# Side-chain replacements in an antibody Fv directed at a HicA family toxin

The surface covered by the binder comprised strands, loops and part of a helix on a type II toxin-antitoxin system HicA family toxin from *Leuconostoc mesenteroides*.

Target sequence: MSKFEKKVAKMRNNPQGWGIDDLRPVFERYGFVEGPANPGSHVSFSHPKLEKINTIPVHKPIKPVYVKQLIDQIDYLEENKLCVI

Starting Fv: VH: EVQLQESGPSLVKPSQTLSLTCSVTGDSSYIDYLSWIRKFPGNKLEYMGYIFDDGSINYHPSLKSRISITRDTSKNQHYLQLSSVTTEDTATYYCANLDTFYWGEGTLVTVSA VL: DIVLTQSPATLSVTPGDSVSLSCRASQSISKFLHWYQQKSHESPRLLIKYASRLLSGIPSRFSGSGSGTDFTLSINSVETEDFGMYFCQQFQEPPLTFGGGTKLEIK

All structures and changes in binding were computed, and none was verified by experiment. The prefixes H: and L: mark the binder's heavy and light chains, each numbered sequentially, while unprefixed residues belong to the target. Each candidate was built on and compared with the reference, the best design up to that point.

## 1. H:D54W

H:Asp54, in CDR-H2, rested against Pro57. With tryptophan there, the candidate came out far behind in the prediction. No reliable binding arrangement emerged, suggesting that a large indole could not substitute for the small carboxylate.

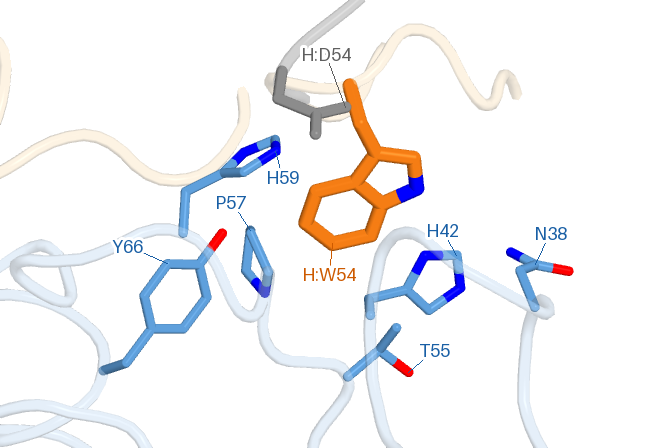
H:D54W near His42, Pro57 and His59, with the old side chain gray, the new one orange and target residues blue. Only one of the repeated predictions is pictured each time, with dashes for its possible hydrogen bonds; only those that persist from model to model count as bonds in the text.

## 2. H:S29E + L:F91I

H:Ser29 in CDR-H1 had no lasting target contact, while L:Phe91 in CDR-L3 lay against Pro36. The pair was predicted to stabilize the complex and was carried forward. The glutamate grazed helical Val65 and Gln69, and the isoleucine kept the Pro36 contact, although L:Lys49 lost its hydrogen bond to Ser46. An aliphatic group apparently sufficed beside the proline, but neither replacement could be credited alone.

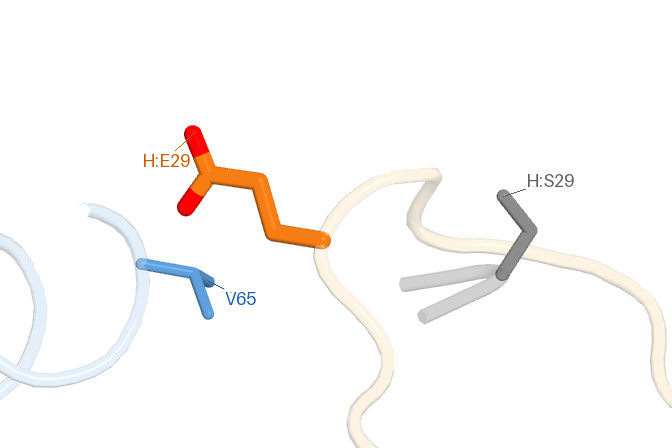
H:S29E near Val65, with the old binder superimposed on the new pose.

## 3. H:S56D

H:Ser56 in CDR-H2 only brushed Ser41 and His42. Aspartate left the predicted stability essentially unchanged and was not retained. It packed against His42, but the closer contact brought no evident benefit.

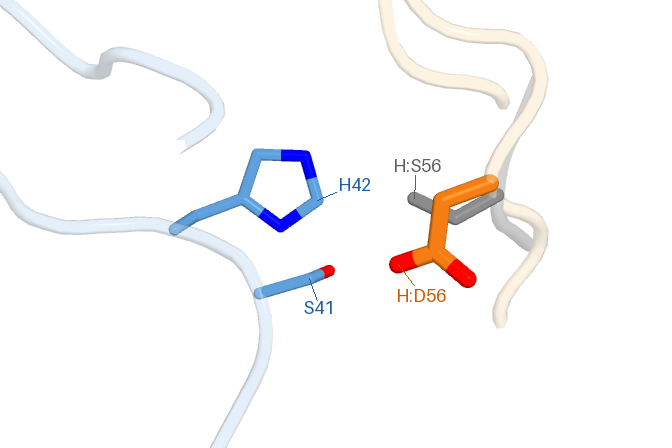
H:S56D beside Ser41 and His42.

## 4. H:S56P + L:F32Y

The same serine was replaced together with L:Phe32 of CDR-L1, which covered Gly35 and Pro36. This candidate fell behind in the prediction. The proline made no sustained contact, whereas the tyrosine preserved the ring's packing. Either a constrained CDR-H2 backbone or the added hydroxyl might have been responsible.

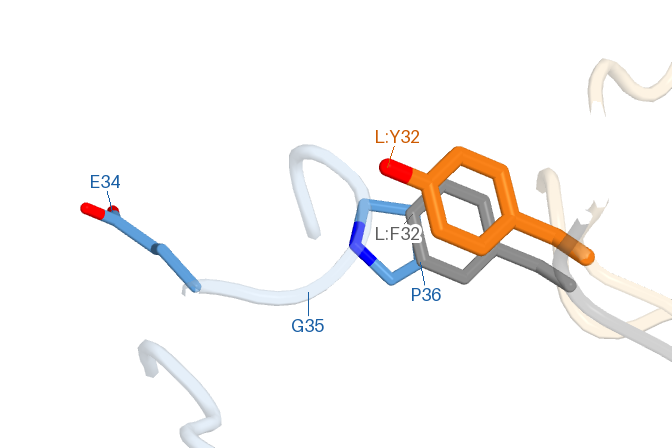
L:F32Y beside Glu34, Gly35 and Pro36.

## 5. H:T100I

H:Thr100 in CDR-H3 packed against Lys52. Isoleucine was predicted to destabilize the complex severely. It still touched Lys52, while L:Arg53 lost contact with Pro48. These changes hardly explained so large a penalty, though the threonine's hydroxyl or smaller size may have mattered.

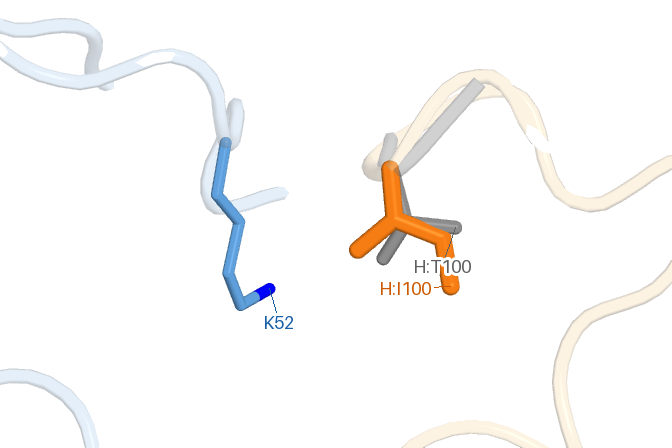
H:T100I next to Lys52.

## 6. H:D32N

H:Asp32 in CDR-H1 had initially formed a salt bridge with Lys52 but had no stable partner in the reference. The asparagine candidate came out ahead in the prediction and became the reference. Its amide hydrogen-bonded to the Thr55 backbone and packed against Tyr66. Nearby, H:Asp53 gained a backbone hydrogen bond to Lys63 and packing on Tyr66, and H:Asp54 bonded to His59, while L:Leu55 left Glu51. A neutral group able to donate hydrogen bonds probably suited the strand better than an unpaired charge.

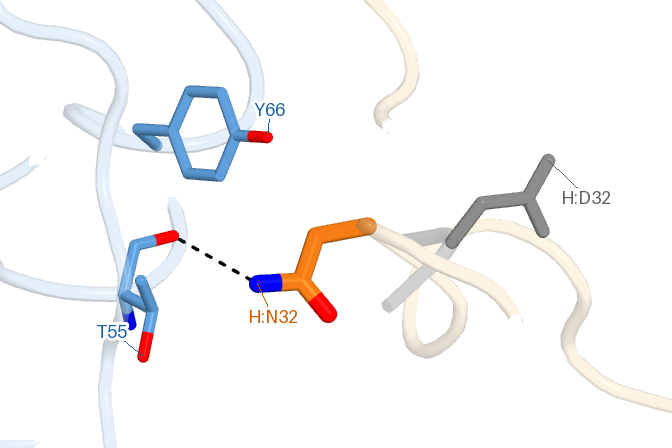
H:D32N with Thr55 and Tyr66.

## 7. H:F101Y + L:F32W

H:Phe101 in CDR-H3 lay on Ile53, and L:Phe32 on Gly35 and Pro36. Enlarging both was predicted to destabilize the complex. Both rings kept their partners and the tyrosine hydrogen-bonded to the Glu51 backbone, but L:Lys49 no longer packed on Glu51. Crowding at either site may have outweighed the new bond.

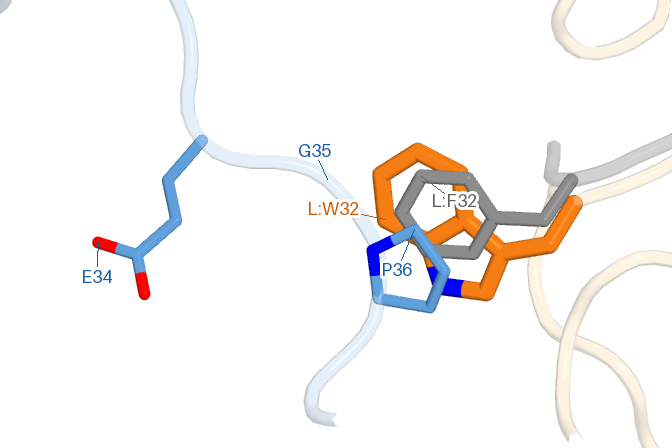
L:F32W alongside Glu34, Gly35 and Pro36.

## 8. H:F52I + L:S56D

H:Phe52 in CDR-H2 spanned His42, Thr55 and Pro57, and L:Ser56 in CDR-L2 made a backbone hydrogen bond with Glu51. The prediction put this candidate far behind, and it had no dependable pose. Losing the flat ring and placing an acid near Glu51 were both plausible causes.

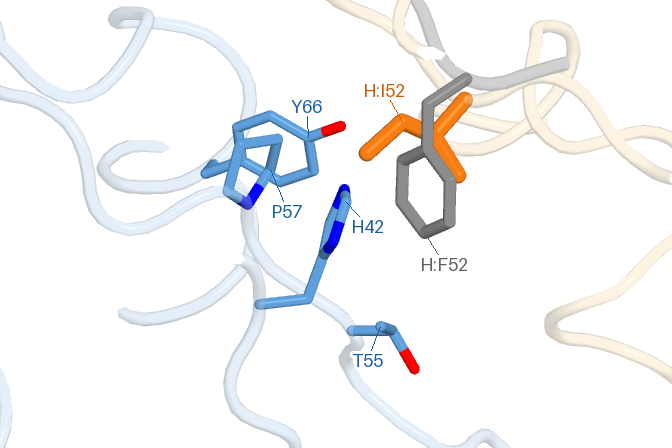
H:F52I among His42, Thr55, Pro57 and Tyr66, with the variant overlaid on the earlier design's pose.

## 9. H:52-independent light-chain site: L:R53N

L:Arg53 in CDR-L2 hydrogen-bonded to Ser46. Asparagine was predicted to stabilize the complex and entered the reference. It settled against Pro48, while the framework residue L:Lys49 regained hydrogen bonds to Ser46 and the His47 backbone. The shorter, neutral side chain may have relieved competition between neighboring positive groups for this loop.

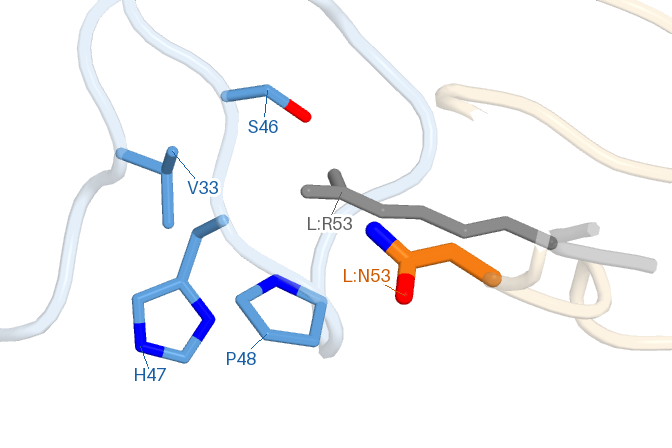
L:R53N near Ser46, His47 and Pro48.

## 10. H:L34V

H:Leu34 in CDR-H1 did not engage the target consistently. With valine, the candidate finished level in the prediction, and the reference stood. The valine also lacked a partner, consistent with a position outside the interface.

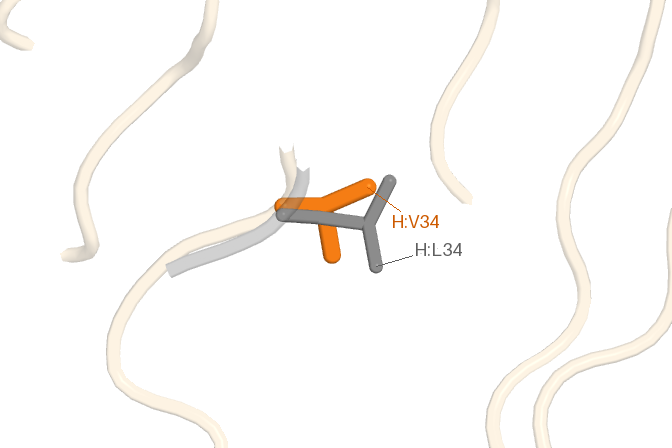
H:L34V, with no target residue close enough to draw.

## 11. H:F52W + L:F32L

H:Phe52 sat against His42 and Thr55, and L:Phe32 against Gly35 and Pro36. A large destabilization was predicted for the pair. The tryptophan additionally reached Asn38, and H:Glu29 and H:Tyr30 packed on Val65 and Gln69, respectively. However, the leucine lost Gly35, H:Asp54 lost Pro57, and L:Lys49 lost its Ser46 bond. The altered shapes may have shifted the whole Fv, although their effects could not be separated.

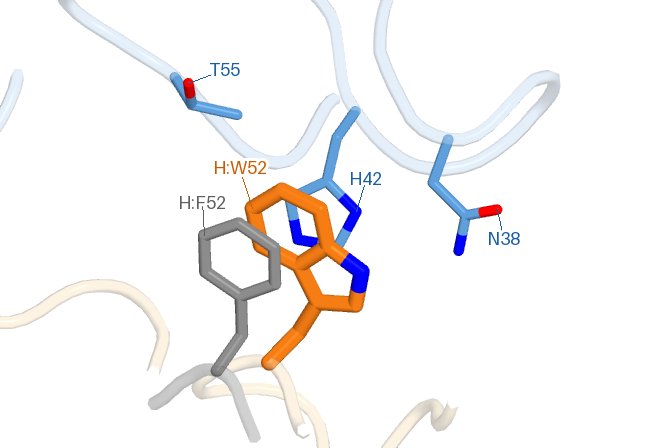
H:F52W with Asn38, His42 and Thr55.

## 12. H:D54S

By this stage H:Asp54 hydrogen-bonded to His42 as well as touching Pro57. Serine came out far behind in the prediction, and the Fv could not be placed with confidence. Since both a small and a large replacement had this effect, the carboxylate itself probably mattered.

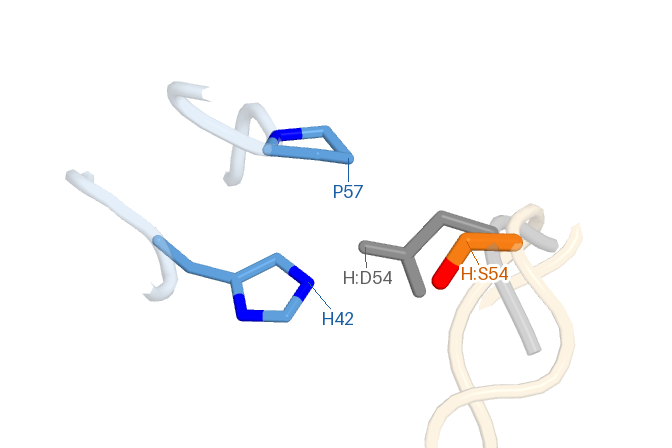
H:D54S near His42 and Pro57, with the variant superimposed on the earlier design's pose.

## 13. H:I31V

H:Ile31 in CDR-H1 had no persistent target contact. Valine made no appreciable difference to the prediction and was not adopted. It likewise stayed clear of the target, so the missing carbon presumably cost little.

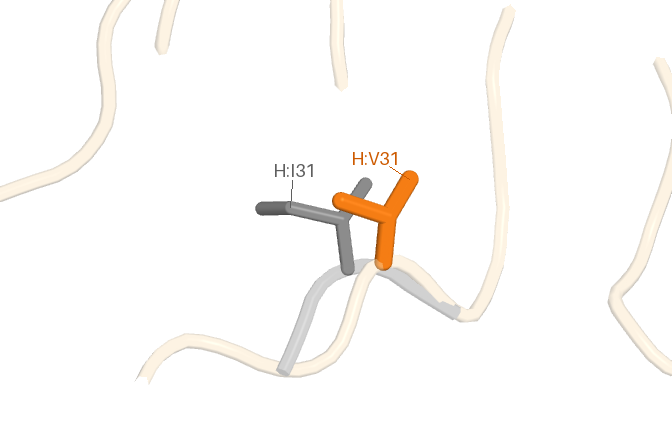
H:I31V, with no target residue within drawing range.

## 14. H:F52R + H:D99W

H:Phe52 contacted His42 and Thr55. H:Asp99 in CDR-H3 paired backbone to backbone with Ile53, packed on Ile53 and Thr55, and hydrogen-bonded to both the backbone and side chain of Thr55. Replacing both was predicted to be strongly destabilizing. No credible pose remained, perhaps because both residues flanking Thr55 had changed in shape and charge.

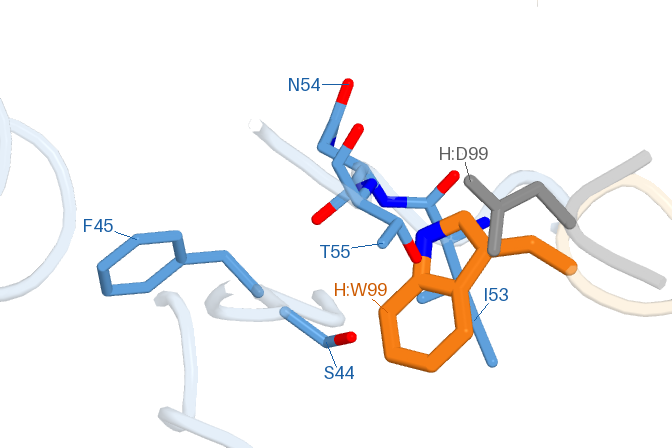
H:D99W near Ser44, Ile53 and Thr55, with the variant overlaid on the earlier design's pose.

## 15. L:I91W

L:Ile91 made only marginal contact with Pro36. Tryptophan trailed the reference in the prediction, even though it packed on Gly35, Pro36 and Ile53. The indole may have been too bulky for a site where isoleucine had sufficed.

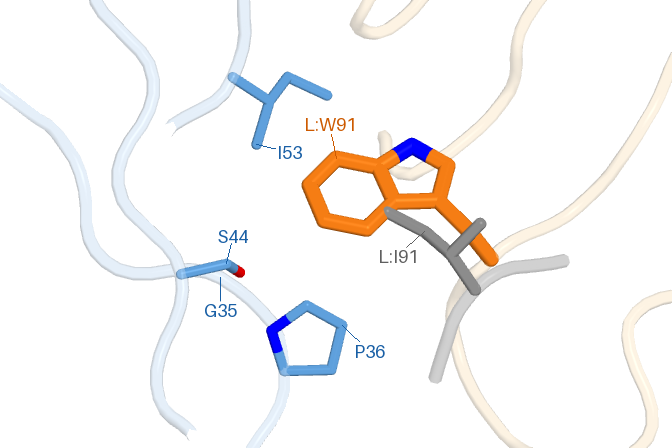
L:I91W among Gly35, Pro36, Ser44 and Ile53.

## 16. H:D99S + L:F32Y

H:Asp99 gripped Ile53 and Thr55, while L:Phe32 covered Gly35 and Pro36. This combination was predicted to destabilize the complex. The serine kept the Ile53 backbone pairing and a bond to Thr55, but lost the packing and the Thr55 backbone bond. The tyrosine kept its packing and added a bond to the Glu34 backbone. The thinner network around Thr55 was a plausible cause, though the tyrosine could also have contributed.

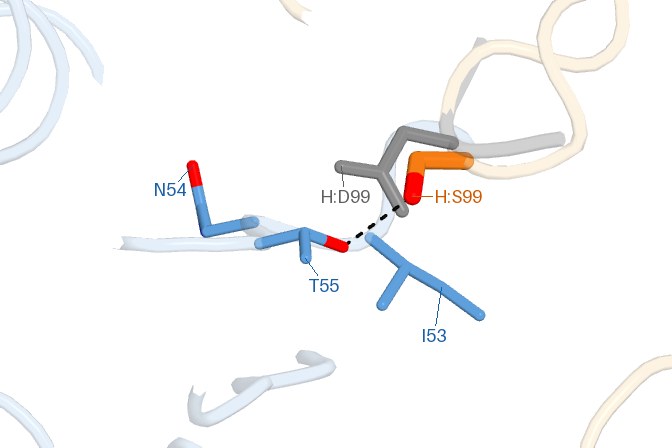
H:D99S beside Ile53, Asn54 and Thr55.

## 17. H:D54N + H:D99S

H:Asp54 engaged His42 and Pro57, and H:Asp99 engaged Ile53 and Thr55. Neutralizing both left the candidate far behind in the prediction, without a trustworthy pose. Because H:D99S had allowed a pose in candidate 16, the result suggested that even asparagine could not replace the charge at H:54, although this was not tested alone.

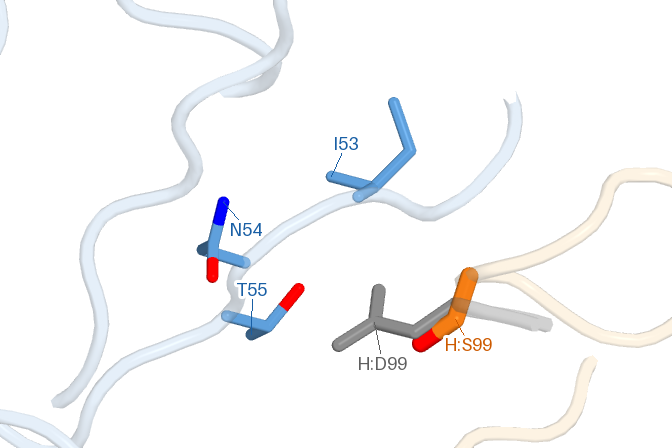
H:D99S shown with Ile53, Asn54 and Thr55.

## The resulting design and the target's preferences

Candidate 9 was the best design, carrying H:S29E + H:D32N + L:F91I + L:R53N. It came out far ahead of the starting Fv in the prediction, with a confidently modelled interface.

Final Fv: VH: EVQLQESGPSLVKPSQTLSLTCSVTGDSEYINYLSWIRKFPGNKLEYMGYIFDDGSINYHPSLKSRISITRDTSKNQHYLQLSSVTTEDTATYYCANLDTFYWGEGTLVTVSA VL: DIVLTQSPATLSVTPGDSVSLSCRASQSISKFLHWYQQKSHESPRLLIKYASNLLSGIPSRFSGSGSGTDFTLSINSVETEDFGMYFCQQIQEPPLTFGGGTKLEIK

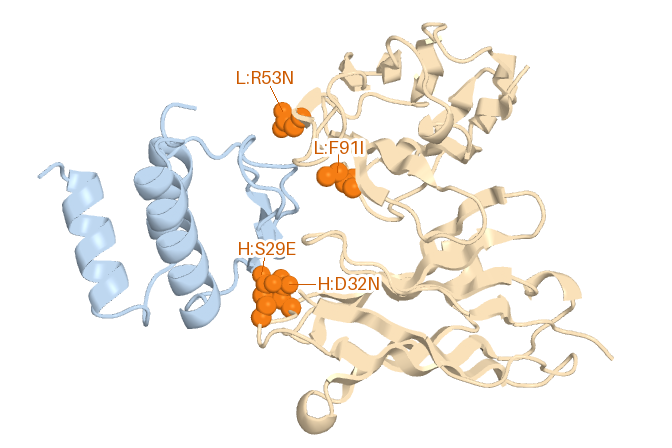
The whole final complex, with the target pale blue, the binder pale orange and side chains differing from the start as orange spheres.

The predictions favored a compact polar network along Ile53 and Thr55, supplied by H:Asp99 and the neutral amide of H:Asn32. They also favored acids in CDR-H2, with H:Asp54 at His42 and H:Asp53 at Lys63 and Tyr66, although the latter was never varied. Threonine was preferred to isoleucine at H:100, beside Lys52. Along the Ser46 to Glu51 loop, the favored arrangement was L:Lys49 donating hydrogen bonds next to a short, neutral L:Asn53.

Aromatic packing came from H:Phe52 on His42 and Thr55, H:Phe101 on Ile53, and L:Phe32 and L:Tyr50 around Gly35. Every candidate altering one of these phenylalanines fell behind in the prediction, though always with a second replacement present. The predictions argued against removing the H:54 carboxylate, shortening or enlarging H:99, and placing tryptophan at L:91. Additional contacts alone did not reliably improve predicted stability.